Biochemist: A tryptophan on a helix marks this site on the target, a nuclear transport factor 2 family protein from Methylobacterium.

The target sequence is: MSHGQAHIQHGSARGEALVEAWNRSDRAYVVAQLADTVRLEAGRPKMPGSTSVFRLTTKAAFEAELAAFPGALPMFSIVGLFEGLNTICLVLEDTDGDALAVTIEMDDDGKIACIVSYREGAAEA

The starting nanobody is: QLQLVESGGGLVQAGGSMRLSCAASRNIKFKRMGWHRQAPGKQRELVAKIIGSTTDYADSVKGRFTISRDNTKNTVYLQMNSLKVEDTAVYYCAARKSVINGLYWGQGTQVTVSS

Modelled complex:
């Protein structure tokens, strides 16, 4: 395994490239970044009395779920970005003003192996 | 704060009909909306969902329940016909913005079907 210059090299961070592709609804680019065995867990923490956390395994299932949302994907702006060796953490804001935190873990081949998203907290009245 | 607000529940005689509504407190476009229900002592179950123009139903309600939405009002409806005592439950509206979002839930509305 090489730890060469990955975190020292600058320009577009991988997190920025992912969000840009998402914002142009480039489903193919997003799916191409995924490991075949990618795991998704969306909407943590669990809401009381519900099964609000949504889980998927496999790239094929992720692609099918993206296809189930027809039309343009919701657009995000990046509020925060942290990029480690094999981890990306994003804080995103959508056009409705709602925030979403996302953690992304890559495998040794550089493919996305795990995605966890976190529901924004309850907004005050 | 984004809220989903259900309305239309109440008491109804078996064989009767009832229409539930769910509206978002803000003008937000949800691509996937649906209804779930939870009967006393049971787990919450999906009743119906709508994505774009495509609908899907639990087997127990097919032919009796119809989900629809009014995109101009950002509102989803559940028309419930030929109601049975077994349909008694709290009905919850649910919605998602995208594959990386969890579900947004309403607080629920009680439907009680009496024999």
């Amino acid at each position: 395994m090489s730890h060469g210059q990955a975190h020292i090299q600058h320009g577009s961070a991988r997190g920025e490239a992912l969000v840009e592709a998402w914002n142009r609804s480039d489903r193919a680019y997003v799916v191409a970044q995924l490991a075949d065995t990618v795991r998704l867990e969306a909407g943590r923490p669990k809401m009381p009395g519900s099964t609000s956390v949504f889980r998927l395994t496999t790239k094929a299932a992720f692609e099918a779920e993206l296809a189930a949302f027809p039309g343009a994907l919701p657009m995000f702006s990046i509020v925060g970005l942290f990029e480690g060796l094999n981890t990306i953490c994003l804080v995103l804001e959508d056009t409705d003003g709602d925030a979403l935190a996302v953690t992304i873990e890559m495998d040794d081949d550089g493919k996305i192996a795990c995605i966890v998203s976190y529901r924004e907290g309850a907004a005050e009245a | 704060q984004l809220q989903l607000v259900e309305s239309g529940g109440g008491l109804v005689q078996a064989g009767g009909s009832m229409r539930l509504s769910c509206a978002a407190s803000r003008n937000i476009k949800f691509k996937r909306m649906g209804w779930h229900r939870q009967a006393p002592g049971k787990q919450r179950e999906l009743v119906a969902k709508i994505i774009g123009s495509t609908t899907d139903y639990a087997d127990s309600v097919k032919g009796r329940f119809t989900i629809s939405r009014d995109n101009t009002k950002n509102t989803v409806y559940l028309q419930m016909n030929s109601l049975k005592v077994e349909d008694t439950a709290v009905y919850y509206c649910a919605a998602r913005k995208s594959v990386i979002n969890g579900l947004y839930w309403g607080q629920g509305t009680q439907v009680t079907v009496s024999s």

How are its variants compared?

Structural biologist: Every structure and every effect on binding is computed, with none measured. Numbering runs sequentially along each chain, without an antibody scheme.

Biochemist: The first trial is K97I, in the binder's CDR3. What happens?

Structural biologist: Lys97 has no assignable partners, since the starting design cannot be placed reliably. Predicted affinity decreases. The variant's placement is also uncertain, so contacts offer no explanation.

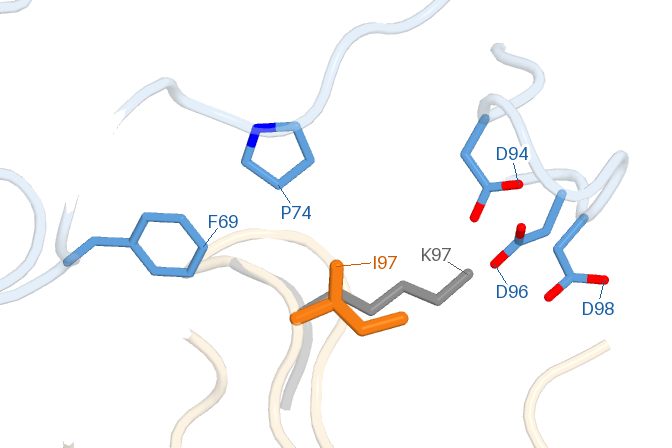
K97I with target Phe69, Pro74, Asp94, Asp96 and Asp98 in blue, the old side chain in gray and the new in orange. Each close-up shows one of several predicted models, with close polar atoms joined by dashes; only those that persist from model to model count as bonds in the text.

Biochemist: And R32L, in CDR1?

Structural biologist: Arg32's partners are likewise unknown. The variant is less likely to bind, by the model, and still lacks a dependable pose. The start remains the best design so far.

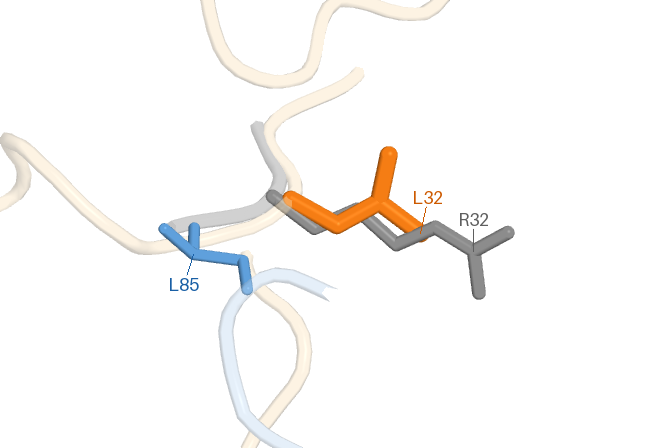
R32L with target Leu85, the old binder laid onto the new pose.

Biochemist: What about K31Y, next door?

Structural biologist: Lys31 has no trustworthy contacts either. Predicted affinity increases, and the change is kept. The binder now has a defined pose, though Tyr31 only grazes target Asp96, too little to explain the gain.

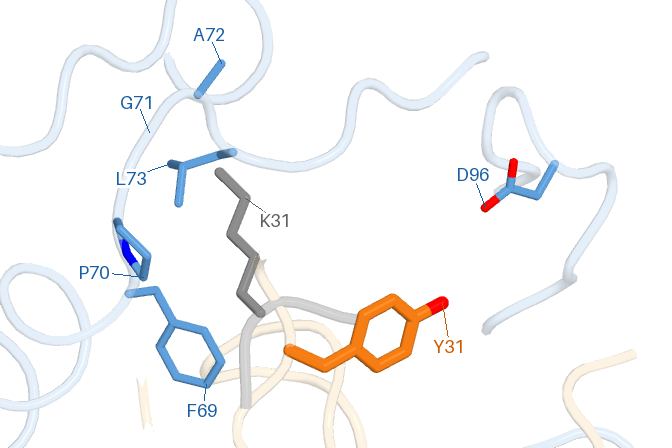
K31Y with target Phe69 through Leu73 and Asp96.

Biochemist: With Tyr31 in place, what does R26E do?

Structural biologist: Arg26, in CDR1, forms salt bridges with target Asp96 and Asp98. The change is predicted to destabilize the complex. Glutamate puts negative charge beside both aspartates, probably repelling them, and binder Lys97 also loses its bridge to Asp96.

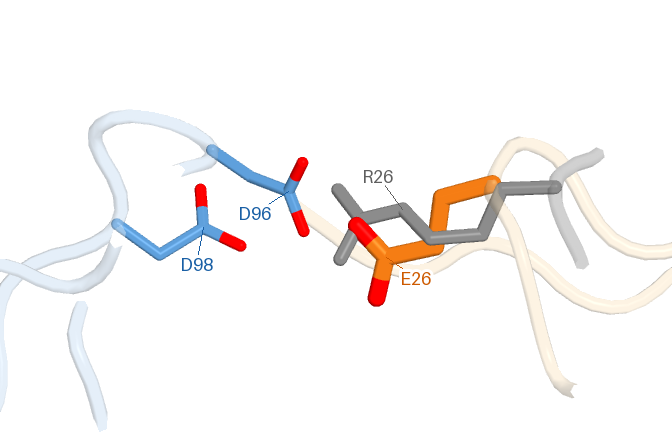
R26E with target Asp96 and Asp98.

Biochemist: How does G102P fare in CDR3?

Structural biologist: Gly102 just brushes target Ala42 and Gly43. Predicted affinity increases greatly, so proline is carried forward. It rests against both, plus target Leu100, Ser117, Tyr118 and Arg119. Its ring plausibly fills space against these strands while stiffening the binder's loop.

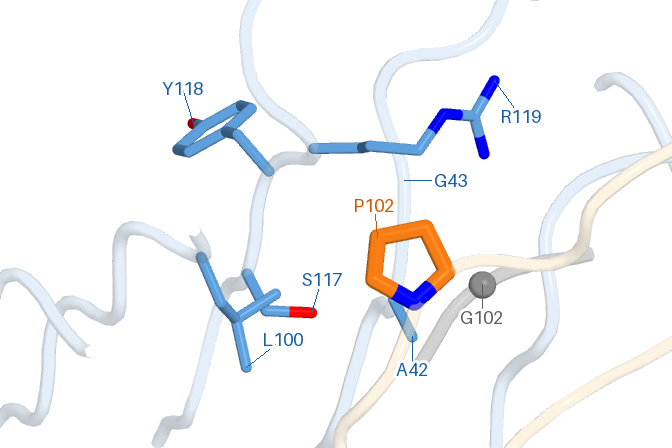
G102P with target Ala42, Gly43, Leu100 and Ser117 through Arg119.

Biochemist: And S98I, in the same loop?

Structural biologist: Ser98 sits against target Trp22, that helical tryptophan, and Pro74. This variant is far less likely to bind, by the model. Isoleucine adds target Leu66, Phe69 and Leu73, but binder Val99 loses Trp22 and Leu66. The bulkier residue seems to crowd out its neighbor.

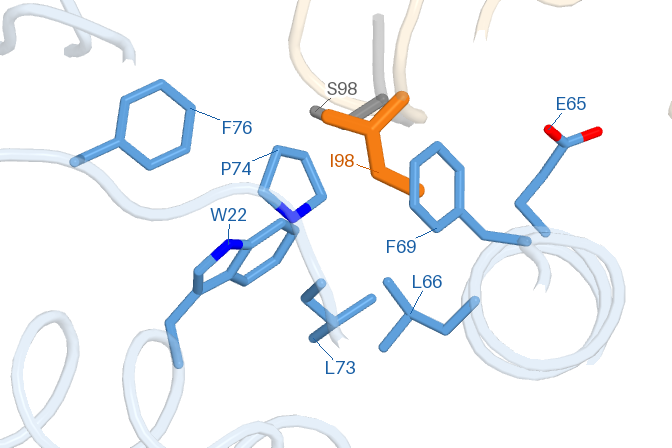
S98I with target Trp22, Leu66, Phe69, Leu73 and Pro74.

Biochemist: What does R32L do alongside Tyr31 and Pro102?

Structural biologist: Here Arg32 makes a salt bridge with target Glu65 and hydrogen-bonds to its backbone. The change is predicted to stabilize the complex and is kept. Leu32 meets target Phe69, as does binder Arg96, so covering that ring may outweigh the lost bonds. The same change hurt the starting design, suggesting that its value depends on the surrounding interface.

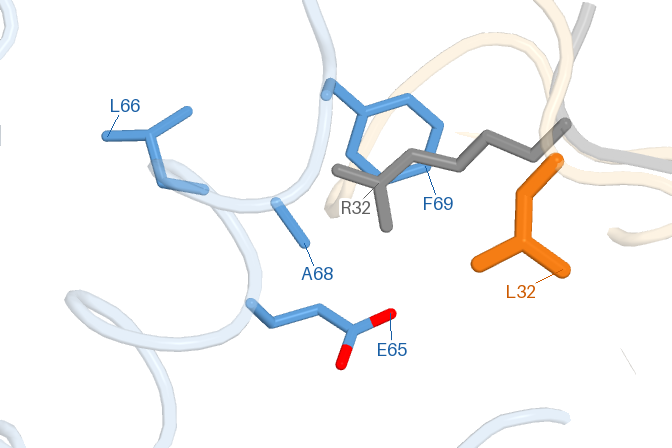
R32L with target Glu65, Leu66, Ala68 and Phe69.

Biochemist: And L32P at that position?

Structural biologist: Leu32 leans on target Phe69. With proline, predicted affinity decreases. Pro32 still reaches the ring, but binder Ile51 and Arg96 lose it, perhaps because proline reshapes the local backbone.

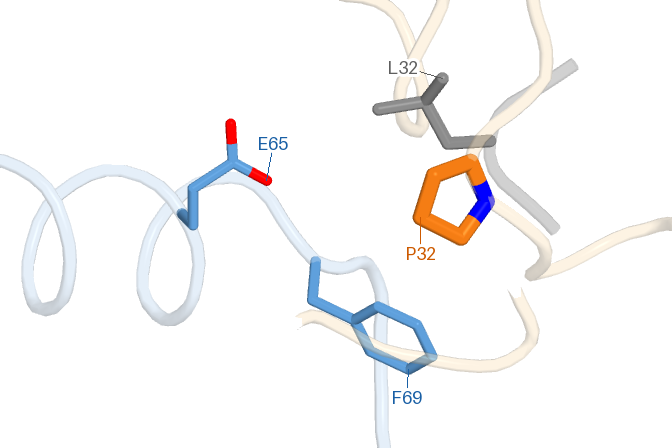
L32P with target Glu65 and Phe69.

Biochemist: What comes of V99N, in CDR3?

Structural biologist: Val99 nestles among target Trp22, Phe62, Glu65 and Leu66. Asparagine is predicted to destabilize the complex severely, and no reliable pose remains. A polar amide probably pays to shed water in this largely nonpolar pocket without finding compensating hydrogen bonds.

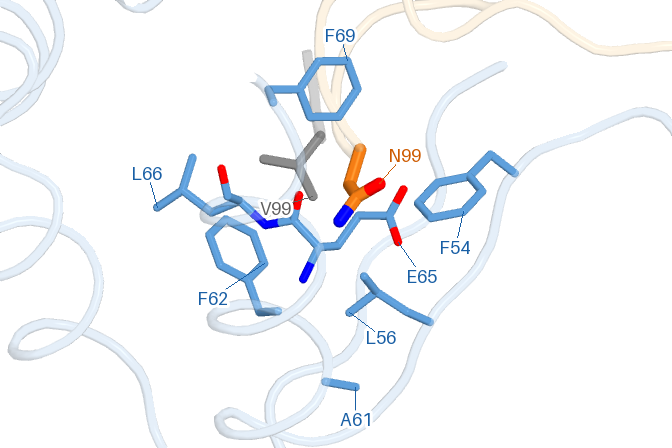
V99N laid onto the earlier design's pose, with target Phe62, Glu65 and Leu66.

Biochemist: How about K97Y?

Structural biologist: Lys97 touches target Pro74 and forms salt bridges with Asp94, Asp96 and Asp98. Predicted affinity decreases sharply. The variant cannot be placed with confidence, but removing a positive charge from that acidic cluster is the likely cost.

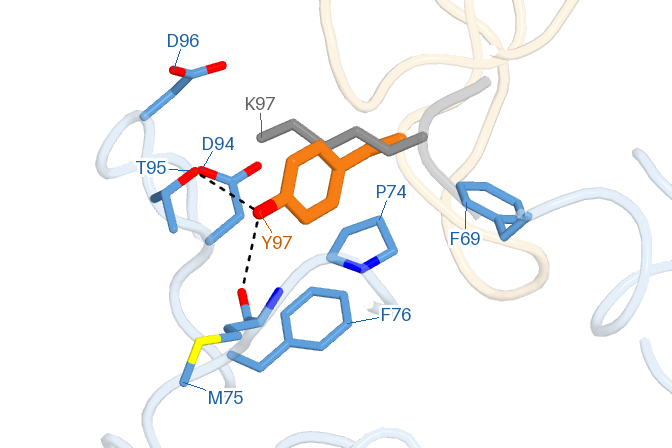
K97Y with target Pro74, Asp94, Thr95 and Asp96.

Biochemist: Further along CDR3, what does L103Q do?

Structural biologist: Leu103 hydrogen-bonds through its backbone to target Arg119. Predicted affinity is essentially unchanged, so leucine stays. Glutamine preserves the bond, as one might expect of a backbone interaction.

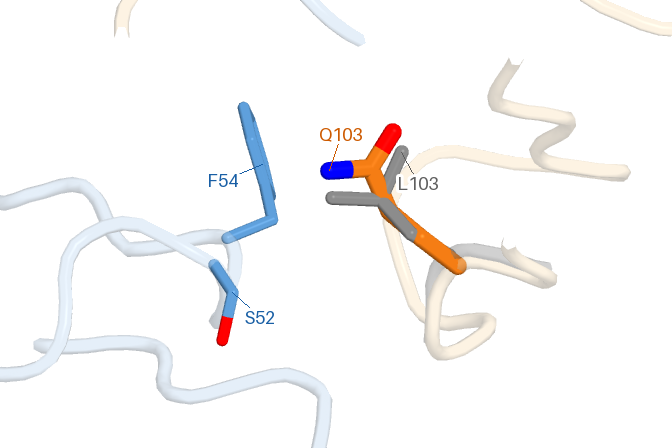
L103Q with target Ser52 and Phe54.

Biochemist: And I51V, in CDR2?

Structural biologist: Ile51 lies against target Ala68, Phe69 and Pro70. The variant is about as likely to bind, by the model, and is not adopted. The shorter valine retains Ala68 and Phe69, suggesting that the Pro70 contact matters little.

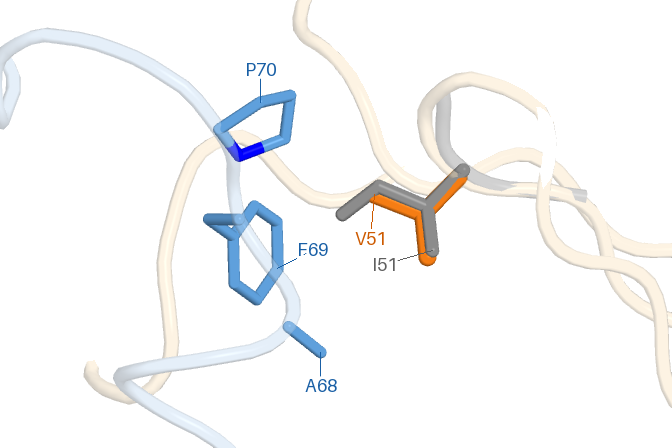
I51V with target Ala68, Phe69 and Pro70.

Biochemist: What happens with R96P, early in CDR3?

Structural biologist: Arg96 contacts target Phe54 and Phe69 and pairs its charge with Glu65. The change is predicted to destabilize the complex greatly, leaving the pose uncertain. Proline cannot supply that salt bridge and may also distort the loop's base.

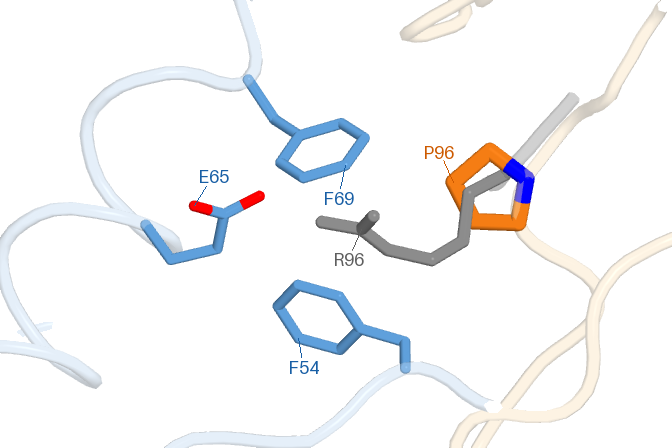
R96P laid onto the earlier design's pose, with target Phe54, Glu65 and Phe69.

Biochemist: And F30L, in CDR1?

Structural biologist: Phe30 touches target Pro70. Predicted affinity holds about level, and phenylalanine stays. Leucine makes no lasting target contact, again suggesting that touching Pro70 contributes little.

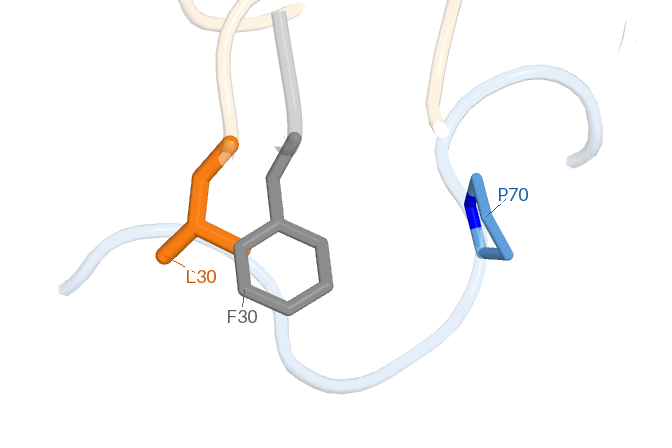
F30L with target Pro70.

Biochemist: What about L103Y?

Structural biologist: Leu103 has that backbone bond to target Arg119. Tyrosine makes the nanobody more likely to bind, by the model, giving a new best design so far. It lies across target Ser52, Val53 and Phe54. Its broad ring probably covers surface that neither leucine nor glutamine engages.

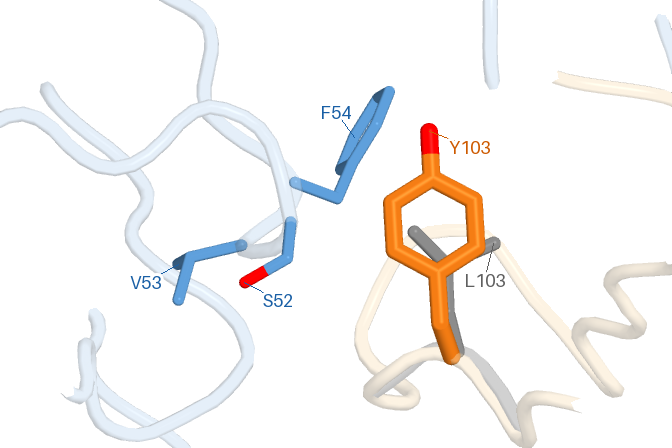
L103Y with target Ser52, Val53 and Phe54.

Biochemist: On that design, how does R96T fare?

Structural biologist: Arg96 still contacts target Phe54 and bridges to Glu65. Predicted affinity decreases steeply. Threonine only skims target Arg55 and Phe69, while the CDR3 backbone gains hydrogen bonds to Arg55, suggesting a rearrangement. Both replacements at 96 point to a need for arginine's reach and charge.

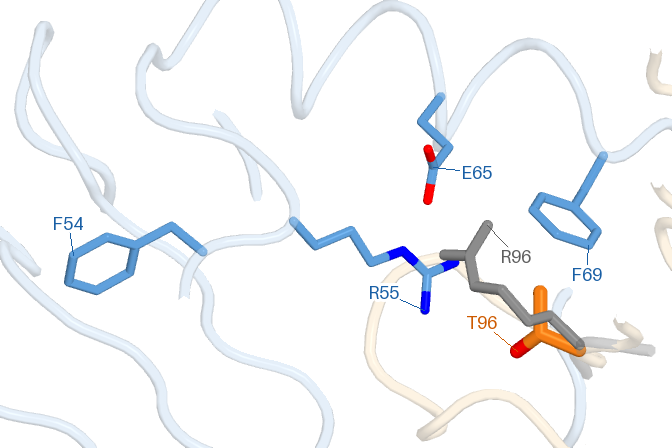
R96T with target Phe54, Arg55, Glu65 and Phe69.

Biochemist: And the trial with S98F?

Structural biologist: Ser98 adjoins target Trp22 and Pro74. Phenylalanine is predicted to destabilize the complex. Like isoleucine, it adds target Leu66, Phe69 and Leu73 without benefit. The contacts don't settle why, but this position apparently prefers something small or polar.

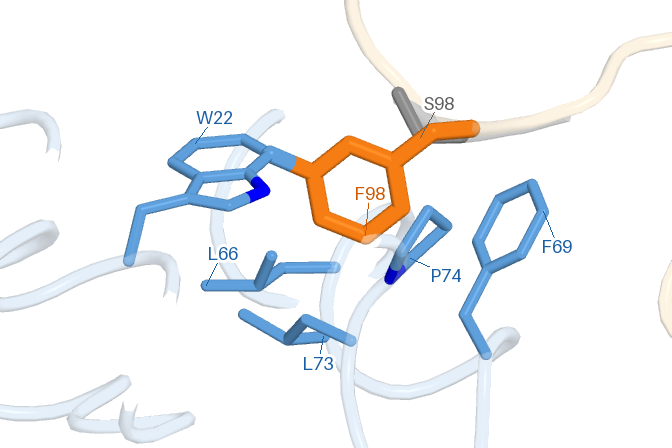
S98F with target Trp22, Leu66, Phe69, Leu73 and Pro74.

Biochemist: What does V99W do?

Structural biologist: Val99 occupies the pocket of target Trp22, Phe62, Glu65 and Leu66. Predicted affinity decreases. Tryptophan also reaches target Val30 and Phe69, but binder Ile100 loses target Phe62 and Leu100. The large ring probably displaces its neighbor, so size seems to matter alongside hydrophobicity.

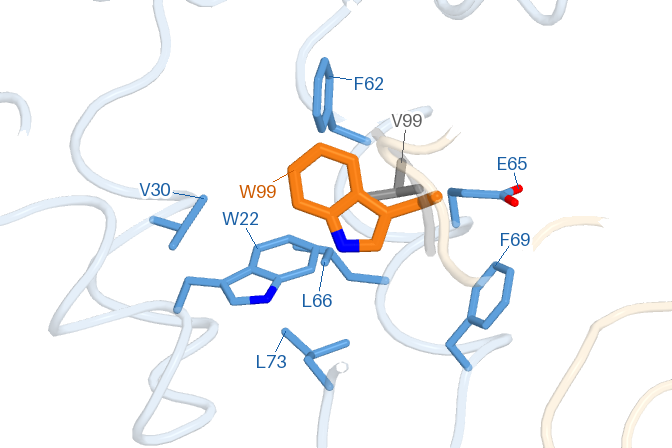
V99W with target Trp22, Val30, Phe62, Leu66 and Phe69.

Biochemist: And Y104Q, at the end of CDR3?

Structural biologist: Tyr104 hydrogen-bonds to target Asp98 and rests against Arg119. Predicted affinity hardly moves, so tyrosine stays. Glutamine hydrogen-bonds to Arg119 instead, perhaps an even exchange.

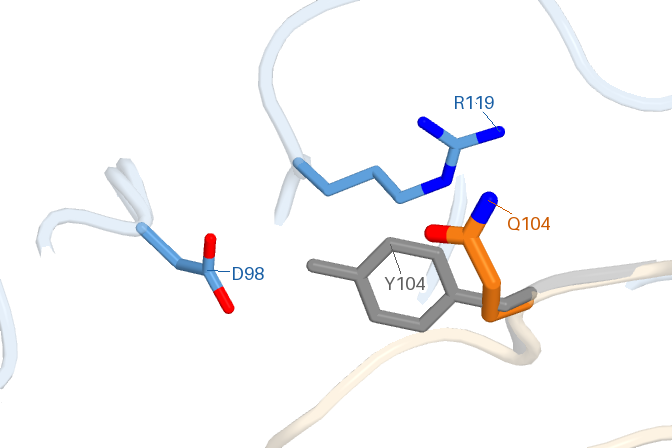
Y104Q with target Asp98 and Arg119.

Biochemist: Which design ranks highest overall?

Structural biologist: The one carrying K31Y, R32L, G102P and L103Y, which by the model is far more likely to bind than the start.

Its sequence is: QLQLVESGGGLVQAGGSMRLSCAASRNIKFYLMGWHRQAPGKQRELVAKIIGSTTDYADSVKGRFTISRDNTKNTVYLQMNSLKVEDTAVYYCAARKSVINPYYWGQGTQVTVSS

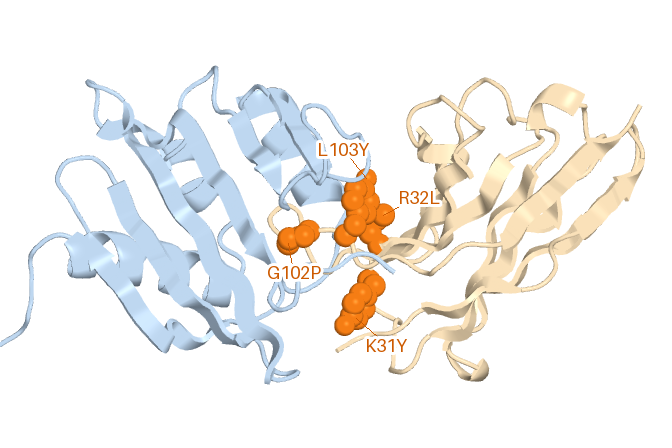
The final complex, with the target pale blue, the binder pale orange and side chains differing from the start as orange spheres.

Biochemist: So what does this target want from a binder?

Structural biologist: The predictions favor a closely fitted CDR3. Small Ser98 and nonpolar Val99 and Ile100 gather around target Trp22, although Ile100 itself is never varied. Rigid Pro102 lies against the target's strands, and aromatic Tyr103 covers target Ser52 through Phe54.

They also favor positive charges facing the target's acids: binder Arg26 and Lys97 at the aspartate cluster, and Arg96 at Glu65. Tyrosine is preferred over lysine at binder position 31 and, with Tyr31 and Pro102 present, leucine at 32 against target Phe69. Binder positions 30, 51 and 104 tolerate the replacements tried.

The predictions argue against negative charge at binder position 26, losing the positive charge at 96 or 97, proline at 32, bulky hydrophobic residues at 98, and polar or oversized ones at 99. Extra contacts are no guarantee of a gain, especially when they cost a neighbor its own.